A nanobody against an archaeal BsuPI domain protein

A tryptophan set in a loop is the most distinctive residue of this site, which also includes two cysteines and strands bearing aromatic and aliphatic side chains. The target is the intracellular proteinase inhibitor BsuPI domain-containing protein of a Euryarchaeota archaeon, possibly one domain of it. Every structure, gain, loss and tie described here is computed, not measured.

Target sequence: MLLVLPTLQGPDRVDPRRGHLVVEMDRTTYGIGELVRFSLYNGKGDAIFLACSAPWVVSRAIEGEWRWVEDHPCEGGAIPLESGATYAASWRSETQNASASLVPVEPGYYRLDVIAFPCPETWDGCRFVDLPAFFWIR

Starting nanobody: EVQLVESGGGLVQAGGSLRLSCVASGITSGSYVMAWYRQPPGNERDWVATIFKDMAKYADSVKGRFTVSRDNAKNTLYLQMNSLEPEDTATYYCWDHMKYIWGQGTLVTVSS

Backbone model:
């Protein structure tokens, strides 16, 4: 005879991010020029690798296409992100104008992509993994 | 519509060099994730190199011989291929990872 055990509550609570790579934004809507904070949580069982210190890009939706807005330097070597670890970063939503001055970006619909290599030590045949999150600036 | 157009392929003697170009049309410049792949005759498409911002990574078979670069002002991705070997014979494709589009390819033939 098989016993059917009831679902346990409390100490058996499951992190909904377990088994997943999760990009989280601190908000879904930001004011013009506001700091955009985000993180990548590695809920998978194995390490993943971030290509550099700023492994992300930001794009704006313009006329049905994603157009790149900001390019932070990609410095350092690959950074391991162990199982259960979090990478956190922020973007000051500014860009350079024609005079190389920083100005707030345009209001609109935005996409932040965190880029990872899932391969542990070799990149031969290894493809980028693109981890998007979407937000508004208004 | 965004299109990627490769050029610079051709016939070259072993030990020679070629520079491939991939020009993006219909899009403003940006620092996208872009890559080169190649398909040898009768084989599957193999990864060659990826550029992400100012960092590049290479397949072991081309490391030290090939260099990927880009000129964002011209929306152009380059592949400088040096010390070419007959095994480098393939159709070379560029890939825009952010838009999930391929170019049409440019044939490189390396003779003995």
């Amino acid at each position: 005879m098989l016993l059917v055990l009831p679902t346990l509550q409390g100490p058996d609570r499951v992190d909904p991010r377990r088994g997943h790579l999760v990009v989280e934004m601190d908000r879904t809507t930001y004011g013009i020029g506001e700091l955009v904070r985000f993180s990548l949580y590695n809920g998978k069982g194995d390490a993943i690798f971030l290509a550099c210190s700023a492994p992300w890009v930001v794009s704006r939706a313009i006329e049905g296409e994603w157009r790149w807005v900001e390019d932070h330097p990609c410095e350092g070597g690959a950074i391991p992100l162990e199982s259960g670890a979090t990478y956190a970063a922020s973007w000051r939503s500014e860009t350079q104008n024609a005079s190389a001055s920083l100005v707030p970006v345009e209001p609109g619909y935005y996409r932040l992509d965190v880029i990872a290599f899932p391969c542990p030590e070799t990149w031969d045949g290894c493809r980028f993994v693109d981890l998007p999150a979407f937000f508004w600036i208004r | 519509e965004v299109q990627l157009v490769e050029s610079g392929g051709g016939l070259v003697q072993a030990g020679g060099s070629l520079r491939l170009s991939c020009v993006a049309s219909g899009i403003t410049s940006g620092s996208y994730v872009m890559a080169w792949y190649r398909q040898p005759p009768g084989n599957e498409r193999d990864w060659v190199a990826t550029i992400f911002k100012d960092m590049a990574k290479y397949a072991d078979s081309v490391k030290g011989r090939f260099t990927v670069s880009r000129d964002n002002a011209k929306n152009t991705l380059y592949l400088q291929m040096n010390s070419l070997e007959p095994e480098d014979t393939a159709t070379y494709y560029c890939w825009d990872h952010m838009k999930y589009i391929w170019g049409q390819g440019t044939l490189v033939t390396v003779s003995s």

Residues are numbered sequentially along each chain, not by an antibody scheme. Substitutions are always in the binder, and each design is compared with the parent sequence, the best up to that point.

The first design is p.Phe52Asn + p.Lys53Ile, in CDR2. Phe52 rests on target Ala51, Pro55, Cys74 and Ile115, while Lys53 hydrogen-bonds to the target backbone at Ala54, Trp56 and His72. If the binder takes on this pair, its predicted engagement is severely impaired. No reliable pose emerges, plausibly because a nonpolar anchor and a hydrogen-bond donor disappear together.

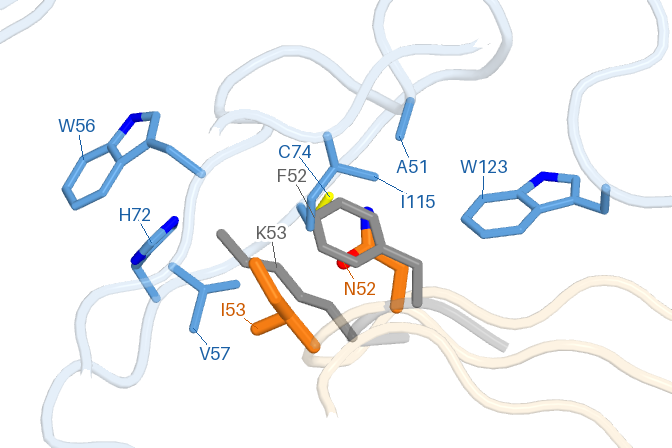
Binder p.Phe52Asn + p.Lys53Ile near target Trp56, His72, Cys74 and Ile115, with old side chains gray, new ones orange and target residues blue. Only one of the repeated predictions is pictured each time, with dashes for its possible hydrogen bonds; the discussion ignores those that don't recur across predictions.

In CDR1, p.Gly26Ala + p.Tyr32Asp replaces a glycine grazing target Glu65 and a tyrosine lying against target Trp68. The pair greatly weakens modelled binding. The complex cannot be placed with confidence; a short, charged aspartate is probably a poor partner for the indole ring.

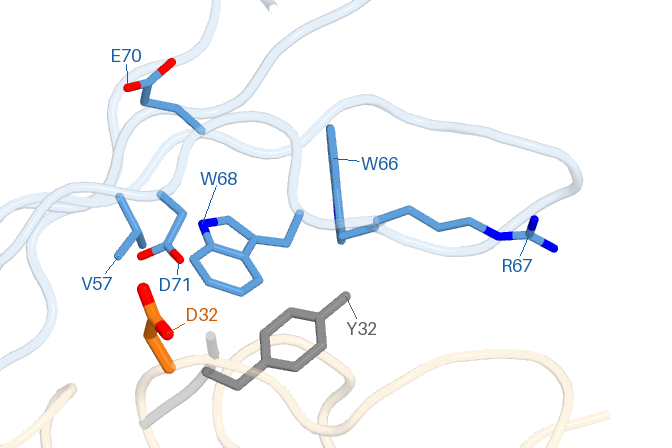
Binder p.Tyr32Asp near target Val57, Trp68 and Glu70.

The design p.Gly26Ala + p.Asp54Asn changes the same glycine and a CDR2 aspartate hydrogen-bonded to the backbone of target Cys74. Introduced into this binder, it is a predicted improvement and becomes the parent sequence. Ala26 makes no lasting contact, while Asn54 keeps the bond and also settles against Cys74. A neutral amide may suit this close approach better than a charge, though neither substitution is tested alone.

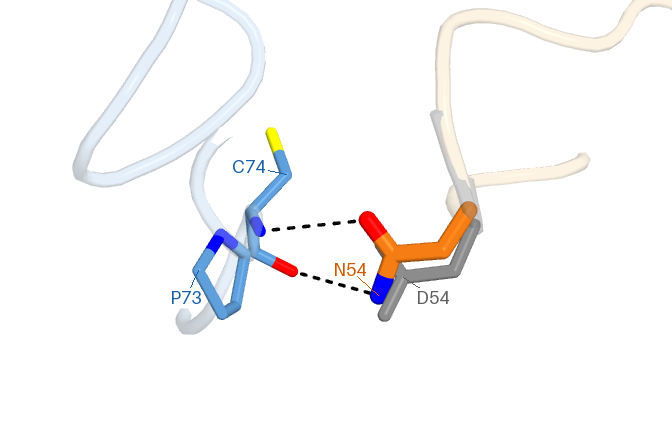
Binder p.Asp54Asn beside target Pro73 and Cys74.

Next, p.Ile27Ala + p.Asn54Val alters that asparagine and a CDR1 residue skimming target Glu65. With these substitutions, engagement is expected to fall sharply. Ala27 brushes target Arg67, Val54 loses hold of the target, and binder Met55 slips from target Cys74 toward Ala51. Valine's side chain cannot hydrogen-bond, a likely part of the cost.

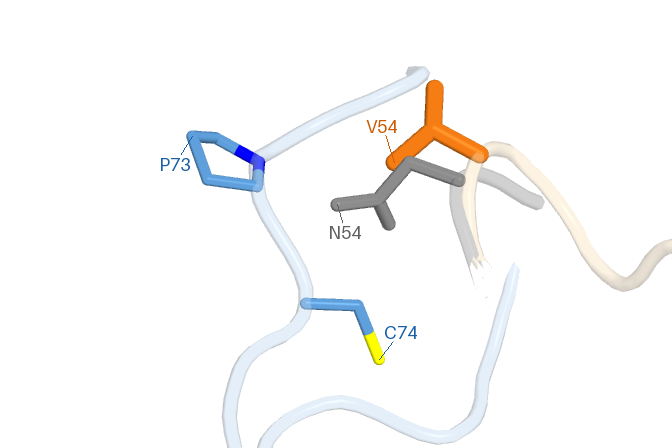
Binder p.Asn54Val beside target Pro73 and Cys74.

In p.Met55Ala + p.Lys57Phe + p.His97Phe, the outgoing Met55 touches target Cys52 and Cys74, and Lys57 touches target Trp123. His97, in CDR3, contacts target Phe128 and bonds to the Cys126 backbone. The trio improves computed binding and is carried forward. Ala55 retains Cys74, Phe57 spans Ala51, Cys52 and Trp123, and Phe97 stays on Phe128 without the bond. Broader nonpolar coverage probably helps, but the credit is shared.

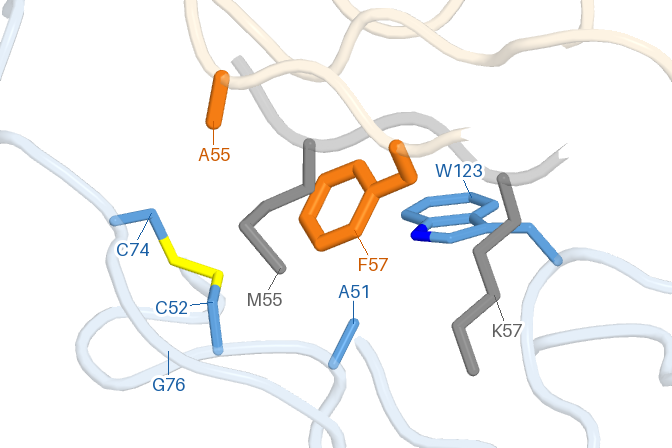
Binder p.Met55Ala + p.Lys57Phe among target Ala51, Cys52, Cys74 and Trp123.

The pair p.Phe57Arg + p.Tyr100Asn replaces the ring covering target Ala51, Cys52 and Trp123, plus a CDR3 tyrosine with no persistent target contact. It is a major predicted setback. Arg57 bonds to the Ala51 backbone but gives up the ring's packing, and Asn100 remains unengaged. One hydrogen bond seems poor compensation, although an indirect effect from position 100 is possible.

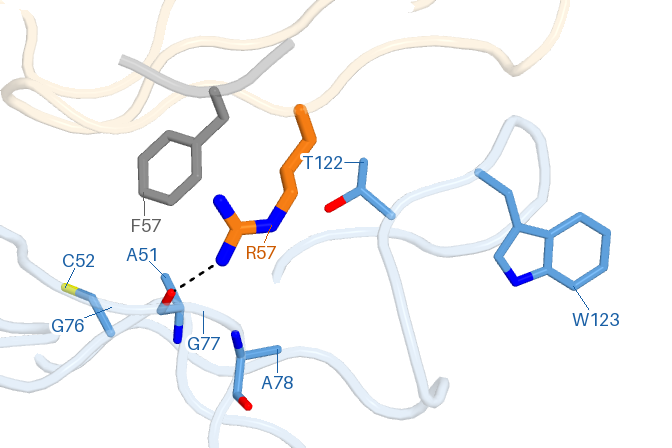
Binder p.Phe57Arg near target Ala51, Cys52 and Trp123.

The design p.Tyr32Phe + p.Thr50Ser + p.Lys53Ile spans two loops. Tyr32 now meets target Val57, Trp68 and Asp113, Thr50 meets target Trp123, and Lys53 pairs its backbone bonds with a salt bridge to target Glu70. A binder carrying all three will likely engage far less well. Phe32 and Ser50 keep their partners, and Phe32 adds target Ile115. Ile53 offers only nonpolar contact, making the lysine's lost polar bonds the likeliest cause.

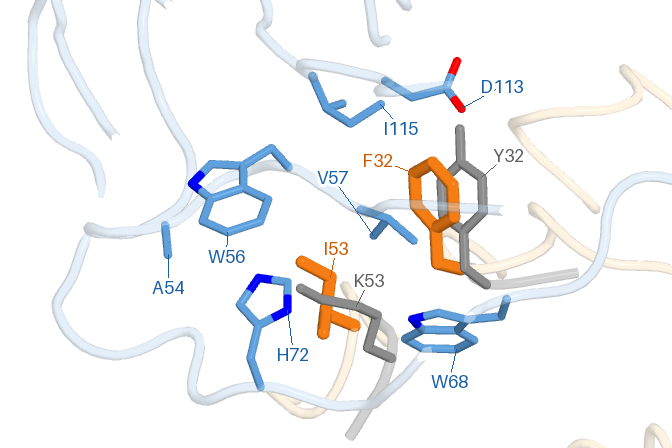
Binder p.Tyr32Phe + p.Lys53Ile near target Trp56, Trp68, His72 and Asp113.

With p.Tyr32Ile + p.Thr50Leu + p.Phe57Tyr, the residues replaced are the tyrosine on target Trp68 and two that touch target Trp123. The combination heavily impairs predicted binding. The pose shifts: Ile32 loses target Asp113, Leu50 moves to target Phe117 and Phe128, and Tyr57 bonds to the target Ala51 backbone while leaving Cys52 and Trp123. Extra bulk at 50 and 57 may unseat the binder.

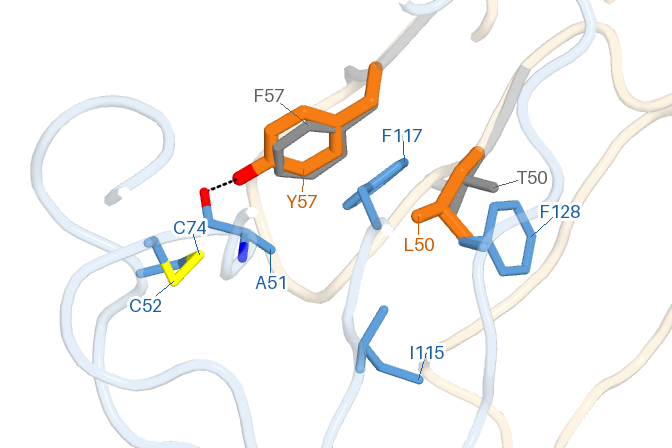
Binder p.Thr50Leu + p.Phe57Tyr near target Ala51, Phe117 and Phe128, with the old binder laid onto the new pose.

Within CDR1, p.Gly30Pro + p.Val33Met changes a glycine sharing a backbone hydrogen bond with target Trp66 and a valine against target Trp123 and Phe128. This is a gain for modelled binding and gives the new parent sequence. Pro30 loses the bond and only skims target Trp68, while Met33 keeps both aromatic partners and reaches target Ile115. The longer chain probably fills nonpolar space, and proline may steady the loop.

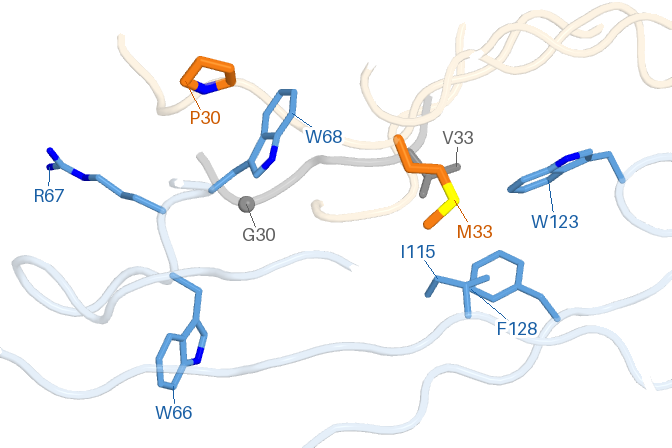
Binder p.Gly30Pro + p.Val33Met near target Trp66, Ile115, Trp123 and Phe128.

The design p.Phe52Leu + p.Phe97Leu exchanges two rings, one on target Cys52, Pro55, Val57, Cys74 and Ile115, the other on target Trp123 and Phe128. If the binder takes on both, engagement will likely stay about the same, so the parent sequence stands. Leu97 keeps both partners, suggesting that aromaticity is optional there. Leu52 merely grazes Pro55 and Val57, and the contacts do not explain why that costs so little.

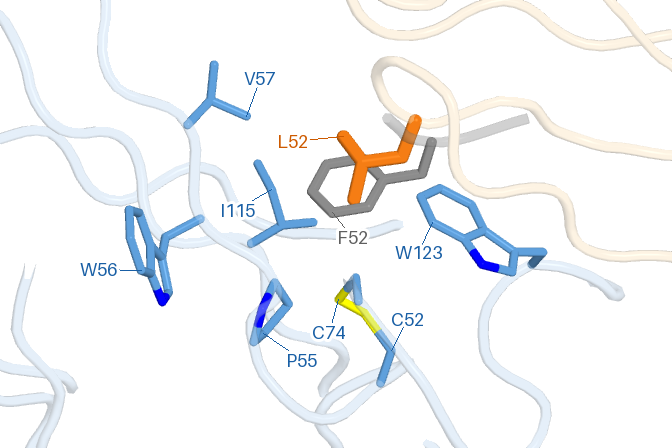
Binder p.Phe52Leu near target Pro55, Val57, Cys74 and Ile115.

In p.Pro30Val + p.Phe57Val, valines replace the proline near target Trp68 and the ring across target Ala51, Cys52 and Trp123. The pair sharply lowers computed binding. Val30 finds no stable partner and Val57 keeps only Trp123, apparently too short to bridge the patch.

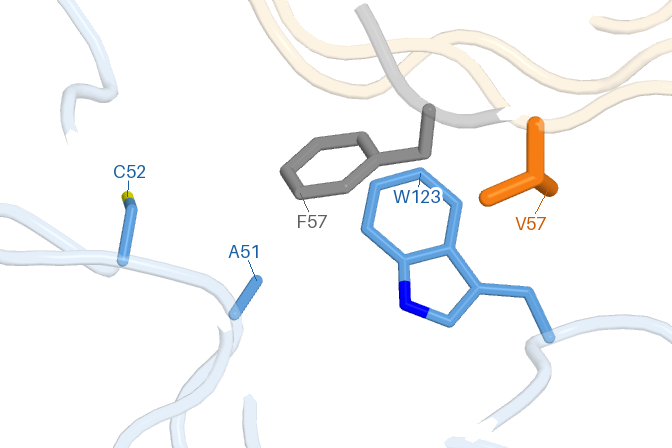
Binder p.Phe57Val near target Ala51, Cys52 and Trp123.

The design p.Pro30Ile + p.Ser31Arg + p.Ala55Val changes two residues lightly touching target Trp68 and the alanine against target Cys74. Together they are a large predicted setback. The binder shifts, and its Met33 and Thr50 leave target Trp123. Ile30 makes no firm contact, Arg31 skims Trp68, and Val55 only brushes target Ala51, Cys52 and Cys74. Branching at 55 may fit poorly, or the loop may miss its proline.

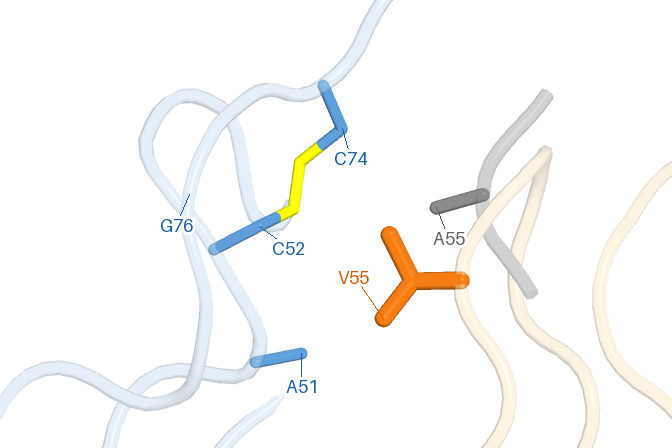
Binder p.Ala55Val near target Ala51, Cys52 and Cys74.

The trio p.Tyr32Arg + p.Phe52Arg + p.Phe57Trp replaces the rings on target Trp68, around target Pro55 and on target Trp123, respectively. With these, expected engagement is drastically reduced. No dependable pose is found, perhaps because two positive charges face largely nonpolar surfaces; Trp57 cannot be judged separately.

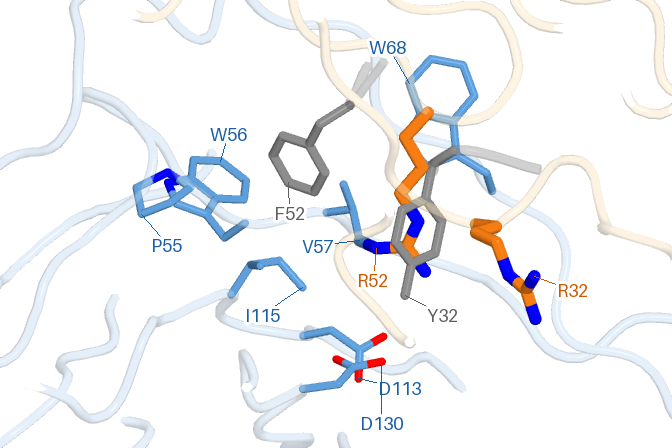
Binder p.Tyr32Arg + p.Phe52Arg near target Pro55, Val57, Trp68 and Ile115.

In p.Tyr32Val + p.Thr50Lys + p.Ala55Glu, the old residues contact target Val57 and Trp68, Trp123, and Cys74, respectively. The set strongly impairs modelled binding. In a shifted pose, Val32 keeps its partners, Lys50 bonds to the target Ala51 backbone and forms a salt bridge with target Glu121, and Glu55 grazes target Pro73 and Cys74. Binder Met33 loses target Ile115, Trp123 and Phe128, which probably outweighs the new polar bonds.

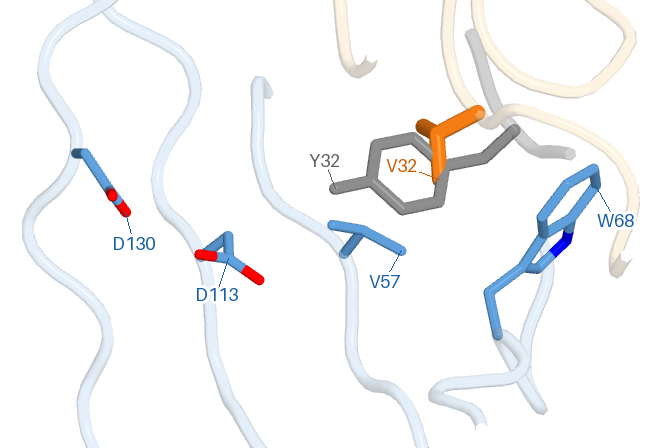
Binder p.Tyr32Val near target Val57, Trp68 and Asp113.

The design p.Phe52Val + p.Phe57Asp + p.Phe97Trp changes the ring around target Pro55 and two that flank target Trp123. It is predicted to be far worse for binding. Val52 moves to target Ala51, Ile115 and Trp123, Asp57 keeps only Trp123, and Trp97 keeps only target Phe128. Binder Met33 also leaves Ile115 and Trp123, so disrupted nonpolar packing is the likely reason.

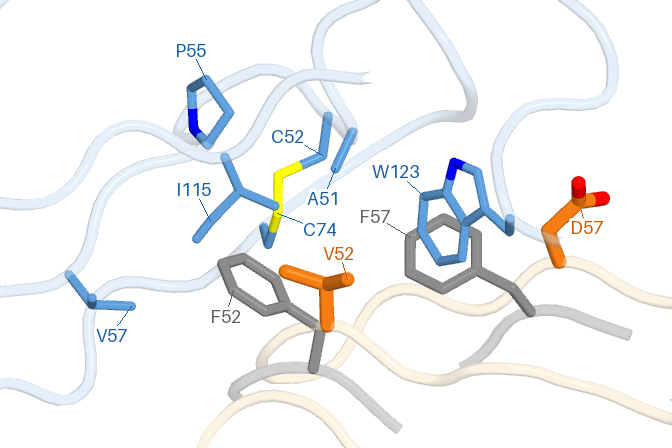
Binder p.Phe52Val + p.Phe57Asp near target Ala51, Pro55, Ile115 and Trp123.

The best design overall carries p.Gly26Ala + p.Gly30Pro + p.Val33Met + p.Asp54Asn + p.Met55Ala + p.Lys57Phe + p.His97Phe. Its predicted binding is far better than that of the starting nanobody, and its interface is modelled with confidence.

Final sequence: EVQLVESGGGLVQAGGSLRLSCVASAITSPSYMMAWYRQPPGNERDWVATIFKNAAFYADSVKGRFTVSRDNAKNTLYLQMNSLEPEDTATYYCWDFMKYIWGQGTLVTVSS

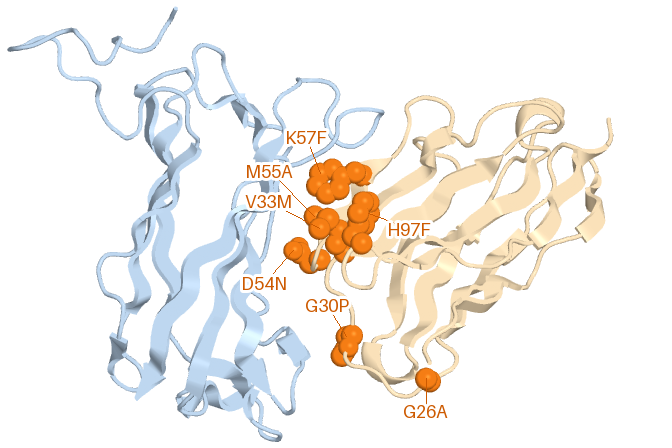
The final complex, with the target pale blue, the binder pale orange and side chains that differ from the start as orange spheres.

The predictions favor nonpolar cover around target Trp123 and Phe128, supplied by binder Met33, framework Trp47, a compact Thr50, Phe57, and phenylalanine or leucine at 97. Phe57 also reaches target Ala51 and Cys52. Binder Tyr32 suits target Val57 and Trp68, and position 52 takes phenylalanine or leucine near target Pro55. The favored polar anchors are binder Lys53, serving the target backbone and Glu70, and Asn54, serving the target Cys74 backbone, with alanine beside them at 55 and proline at 30.

The predictions argue against charge at binder positions 32, 50 and 52, replacing Phe57, and aliphatic side chains at 53 or 54. Because substitutions are always tested in combination, each preference remains an inference.